Changes to a minibinder against a Saprolegniaceae tRNA-binding domain-containing protein

Target sequence: MLRSMLRPRGLVRLCSTIAAPKPARLPGVVVGEVLQVTGHPQAERLHVCQVAVGPEVDPVQIICGAPNVREGLKVPVATIGTRLTLRVPNPEDANALVDKVLKIKKSKLRGEVSQGMICSEEELGLAESSDGIMELDLDATVGTAIADYLAARNL

Starting binder sequence: QPYEGFSLDELSEILIDEMEKVGDSYKEAWRYYKLLEVEPEDEERREELKEIFRIRIEELEAAQ

This is the structural model for those sequences.
Amino acid sequence: MLRSMLRPRGLVRLCSTIAAPKPARLPGVVVGEVLQVTGHPQAERLHVCQVAVGPEVDPVQIICGAPNVREGLKVPVATIGTRLTLRVPNPEDANALVDKVLKIKKSKLRGEVSQGMICSEEELGLAESSDGIMELDLDATVGTAIADYLAARNL
Amino acid sequence: QPYEGFSLDELSEILIDEMEKVGDSYKEAWRYYKLLEVEPEDEERREELKEIFRIRIEELEAAQ
Repeated sequence: MLRSMLRPRGLVRLCSTIAAPKPARLPGVVVGEVLQVTGHPQAERLHVCQVAVGPEVDPVQIICGAPNVREGLKVPVATIGTRLTLRVPNPEDANALVDKVLKIKKSKLRGEVSQGMICSEEELGLAESSDGIMELDLDATVGTAIADYLAARNL
Repeated sequence: QPYEGFSLDELSEILIDEMEKVGDSYKEAWRYYKLLEVEPEDEERREELKEIFRIRIEELEAAQ
């Protein structure tokens, strides 16, 4: 079967030149834009962010502890109910991390509501670790599915 | 044990306090900030998160 399905080399090269489509990934993660950042009134290392997540959608408030969050950034936003694979400490082996699928919730951190998560490259499966949230190209369109953003850039 | 019986919400508040005391270790704190925003889907997941938070709180307390 697989051997009889090999395409002519020209056709295979066309498919190889265009990265093979990956299954839709990271459903619920979209391109957002950080519109406003203020210090959290009750937690100095947290920031209260107003984040655009789509056209004709009111901005959502997101609490972010990343050192690089700032107004004007384009960022990946996991919306409420999005499932992400997060690397979490293994309680039985402090030197190990394990992957767990966890669901993003509406949360309240020190009295401020968070309606999503601004993601790093780690949460998108692009890196083993990250120094902060992922900064997307500034020409990215708010509300675009992150899978489409990544595919257009061969990520 | 100092944090036995605490709820996930109570542990989350304590964890935020301890991470703020440690200073500029954002890279290490980043992982835990993310875990503050997830919904445990069942009791087993909830107990896992509580244990992860308790261990981290104790680590941060010991580092001070």

The binder has 64 residues in three helices. Helix 1 brings acidic side chains to target R110 and the A43–R45 loop. Helix 2 crosses the site, reaching target E122 and E123, and its end and the following loop pair with the backbone of target K103 and K105. Helix 3 lies by target P89, P91 and K100. All structures and binding outcomes here come from computation, not experiment.

Round 1. Y26E/V38Q is expected to weaken the complex with the target. Binder Y26 rests against target R45 and P67, whereas E26 finds no lasting partner. Q38 still meets target L102, but neighbouring binder E37 loses hydrogen bonds to target K105 and S114 while gaining one to S107. Either change could be responsible, and neither is kept.

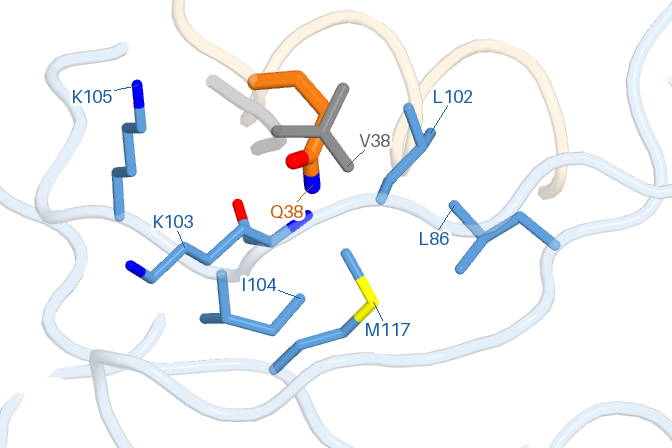
V38Q near target L102, K103 and K105, with the old side chain gray, the new one orange and target residues blue. These views use one predicted model apiece and draw its polar contacts as dashes; the text follows the consensus of the predictions, so the two can differ.

Round 2. Predicted binding after K34W deteriorates sharply. Binder K34 lies against target M117 and forms a salt bridge with E123. A bulky, neutral indole cannot replace that charge pair, which may explain the loss, although the variant cannot be placed reliably on the target.

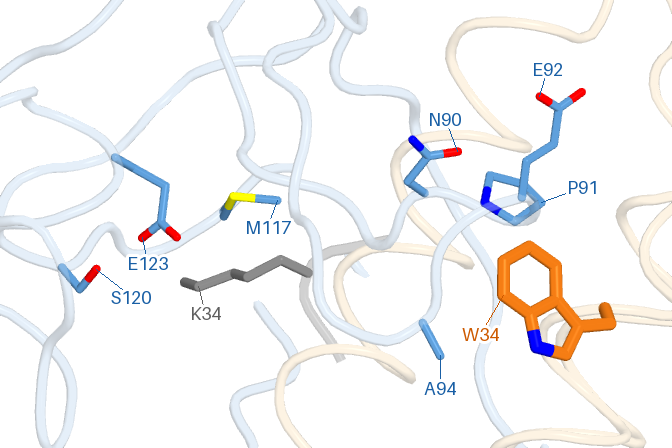
K34W overlaid on the earlier pose, with target P91, M117, S120 and E123.

Round 3. Following E48F, the binder is predicted to bind more strongly. Binder E48 forms a salt bridge with target K100; F48 instead nestles among V88, P91, V98 and K100. Covering this largely nonpolar patch appears to be worth more than the charge pair. E48F is carried forward.

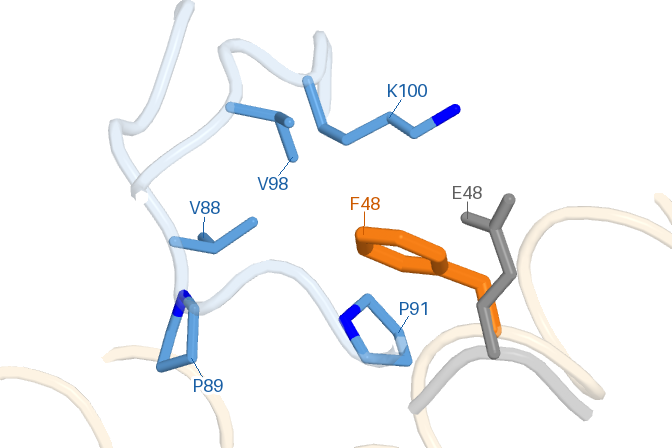
E48F among target V88, P89, P91, V98 and K100.

Round 4. E41A is expected to weaken the complex greatly relative to the best design so far. Binder E41, in the loop, pairs with target R83 and leans on K103, while alanine holds neither. This single change suggests that an acidic side chain matters between these basic residues.

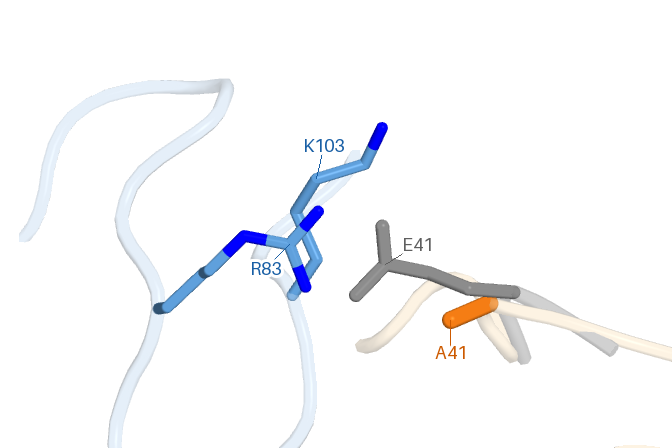
E41A beside target R83 and K103.

Round 5. Modelled binding after F48N deteriorates steeply. Asparagine only grazes target K100 and gives up the ring's contacts with V88, P91 and V98. Binder R45 also loses its hydrogen bond to the target V101 backbone. A small polar side chain seems ill suited to this patch.

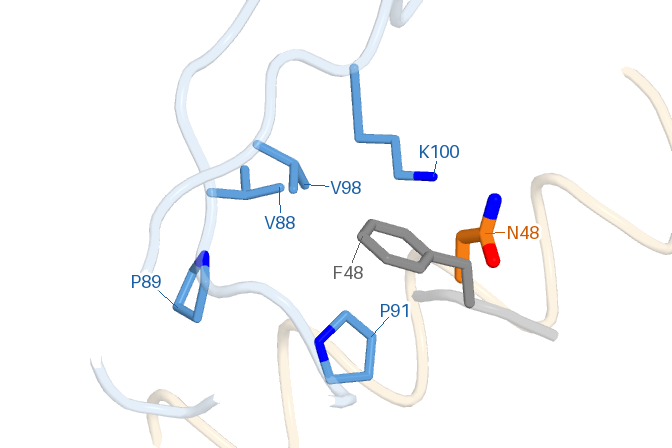
F48N among target V88, P91, V98 and K100.

Round 6. Following A29G/E41K, the binder is predicted to bind far more weakly. No dependable pose emerges. Lysine would put a positive charge beside target R83 and K103, and glycine may loosen helix 2, although binder A29 has no stable target contact. The two effects cannot be separated.

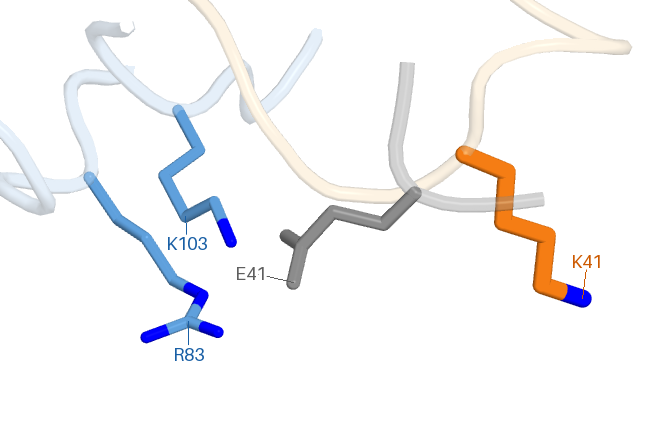
E41K overlaid on the earlier pose, beside target R83 and K103.

Round 7. K34R/L36P is expected to weaken the complex severely. The variant's placement is uncertain, so only the old contacts offer clues. Arginine keeps the charge of binder K34 but may fit differently against target M117 and E123. Proline removes the leucine that touches target L109 and probably distorts helix 2.

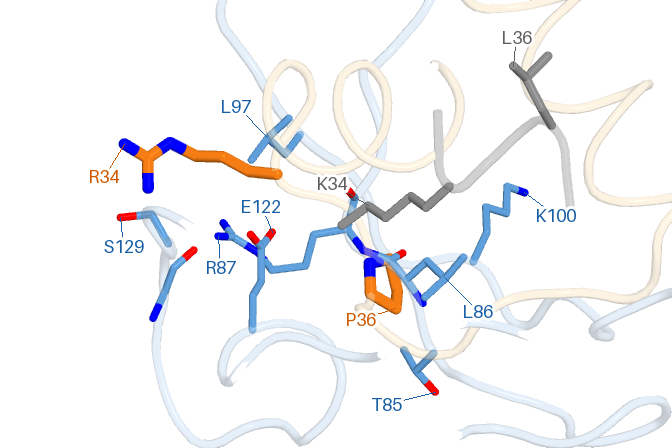
K34R/L36P overlaid on the earlier pose, with target L86, R87, L97, E122 and E128.

Round 8. Computed binding after E13D/R45Q improves. Binder D13 lacks the salt bridge from E13 to target R110, but lies against that residue and hydrogen-bonds to its backbone. Binder Q45 keeps the bond to the target V101 backbone and loses contact with L102. Removing a positive charge near this lysine-rich strand may help, but neither change is tested alone. Both are carried forward.

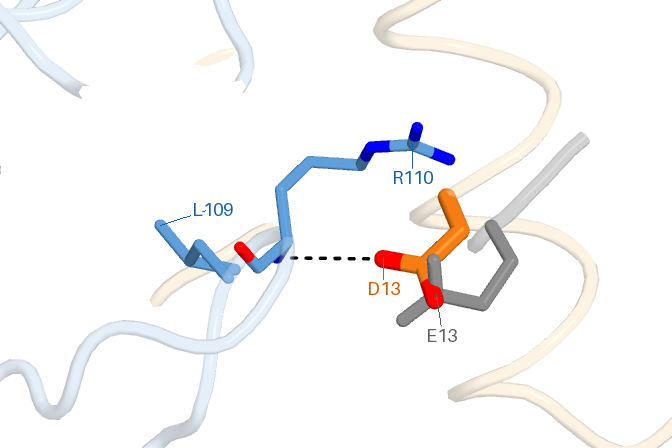
E13D beside target L109 and R110.

Round 9. Following L35M/E41R, the binder is predicted to bind much more weakly. Binder M35 loses the leucine's contact with target V88, and binder R41 merely brushes target K103 and K105, without the bridge to R83. Charge reversal is a plausible cause, given round 4, though the methionine may contribute.

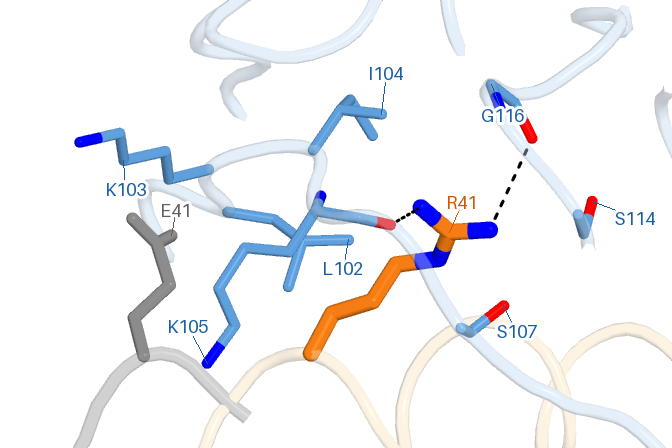
E41R near target K103 and K105, with the old binder overlaid on the new pose.

Round 10. W30A is expected to strengthen the complex. In the best design so far, binder W30 touches and hydrogen-bonds to target E123. Alanine makes no lasting contact, but binder R31 gains a hydrogen bond to the target E128 backbone, and binder D17 settles against target R110. Removing the large ring may let the rest of the binder seat better. W30A is carried forward.

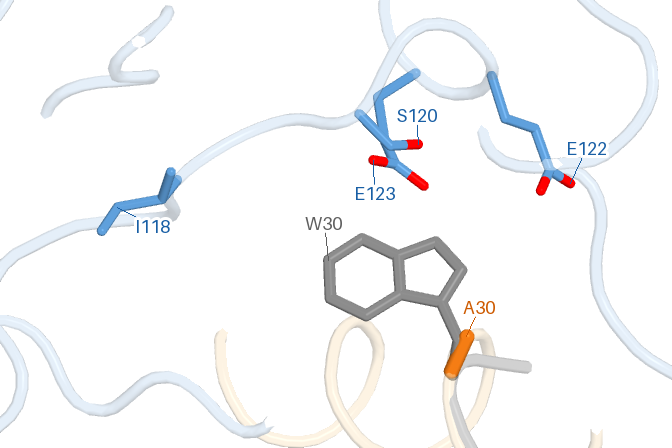
W30A near target I118, S120, E122 and E123.

Round 11. Predicted binding after A63L remains comparable. This position is near the end of binder helix 3, where neither residue engages the target, so the extra nonpolar surface presumably has nothing to cover. A63 stays.

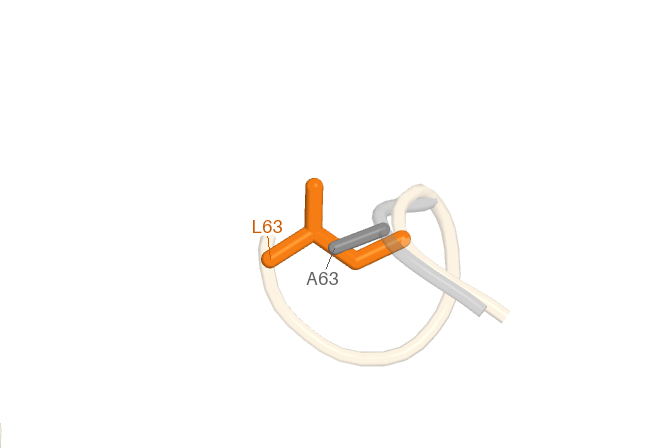
A63L, with no target residue close enough to draw.

Round 12. Following I52Y, the binder is predicted to bind more weakly. Tyrosine retains the contacts with target V88, P89 and P91 and adds a hydrogen bond to the P89 backbone. However, binder E51 leaves target P91, and binder R31 loses its bond to target E128. The larger side chain may shift the binder enough to outweigh its new bond.

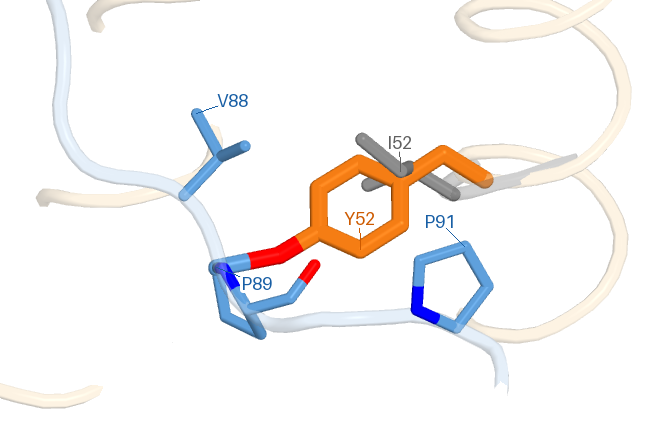
I52Y against target V88, P89 and P91.

Round 13. I16S/D17N is expected to leave the strength of the complex about unchanged. Binder I16 meets target L46, L109 and R110, whereas serine only skims R110. Binder N17 replaces a salt bridge to R110 with a hydrogen bond. New contacts from helix 2 to target L86, P89 and L109 may compensate. The pair is not adopted.

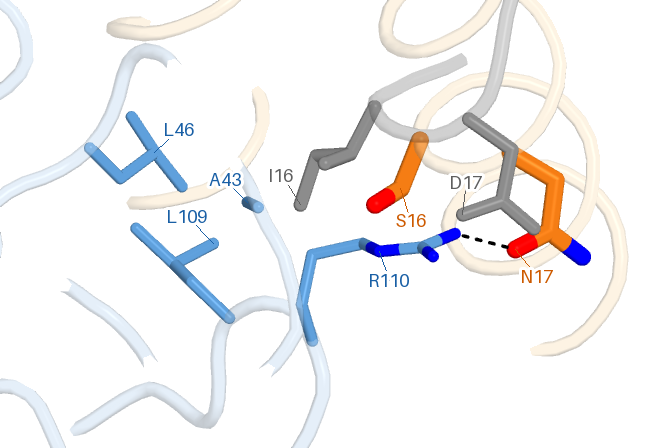
I16S/D17N near target A43, L46, L109 and R110.

Round 14. Modelled binding after E41W deteriorates. Tryptophan lies against target R83 and K103 but cannot form the salt bridge. That remaining contact may be why the setback is milder than with alanine, though the two are tested in different designs.

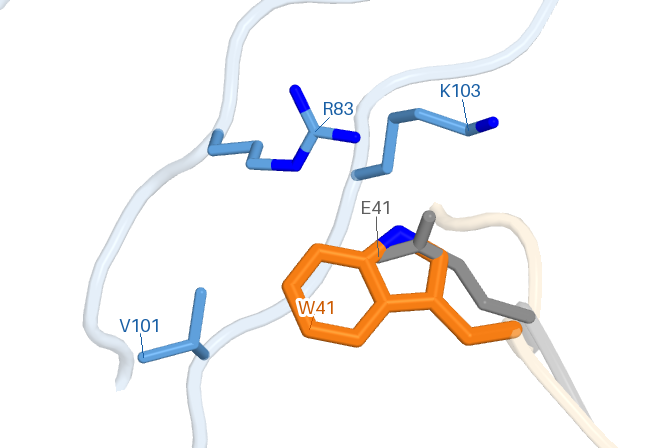
E41W beside target R83, V101 and K103.

Round 15. Following F48Y, the binder is predicted to bind about as strongly as before. Tyrosine still covers target V88, P91 and K100, trading contact with V98 for a hydrogen bond to the P89 backbone. The aromatic ring appears to be the useful feature, and F48 stays.

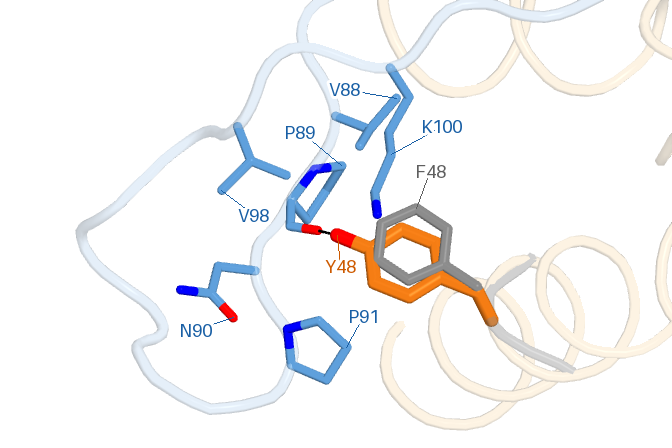
F48Y among target V88, P89, P91, V98 and K100.

Round 16. Y33R/E41F is expected to weaken the complex greatly. The model offers no trustworthy pose. Arginine replaces a binder ring resting on target L46 and G65 and may be repelled by target R45, while phenylalanine forfeits the salt bridge to target R83. Either or both could account for the loss.

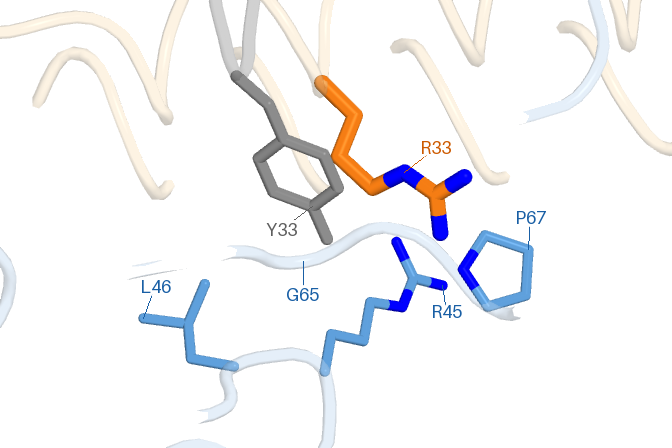
Y33R near target R45, L46, G65 and P67.

The best design overall is that of round 10, carrying E13D/W30A/R45Q/E48F. It is predicted to bind far better than the start, with a confidently modelled interface.

Final binder sequence: QPYEGFSLDELSDILIDEMEKVGDSYKEAARYYKLLEVEPEDEEQREFLKEIFRIRIEELEAAQ

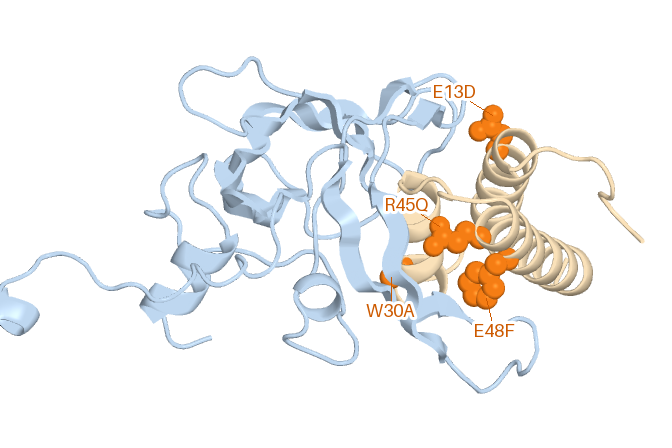
The final complex, with the target pale blue, the binder pale orange and side chains that differ from the start as orange spheres.

The predictions most clearly favor an aromatic ring at binder position 48, over target V88 and P91, and glutamate at 41, paired with target R83. Every replacement of E41, alone or with another change, lowers predicted binding. They also favor lysine at 34 against target M117 and E123, isoleucine over tyrosine at 52, and alanine over tryptophan at 30. Binder D13 and Q45 are favored as a pair.

Binder Y26, Y33, L35, L36 and V38 supply further nonpolar contact, although each is changed only alongside another residue. Binder E20, R31, E37 and E39 hydrogen-bond to the target backbone and remain untested, while positions 16, 17 and 63 tolerate the changes tried. The predictions argue against large rings at 30, 34 and 52, a small polar residue at 48, loss of the negative charge at 41 and, less certainly, glycine or proline within helix 2.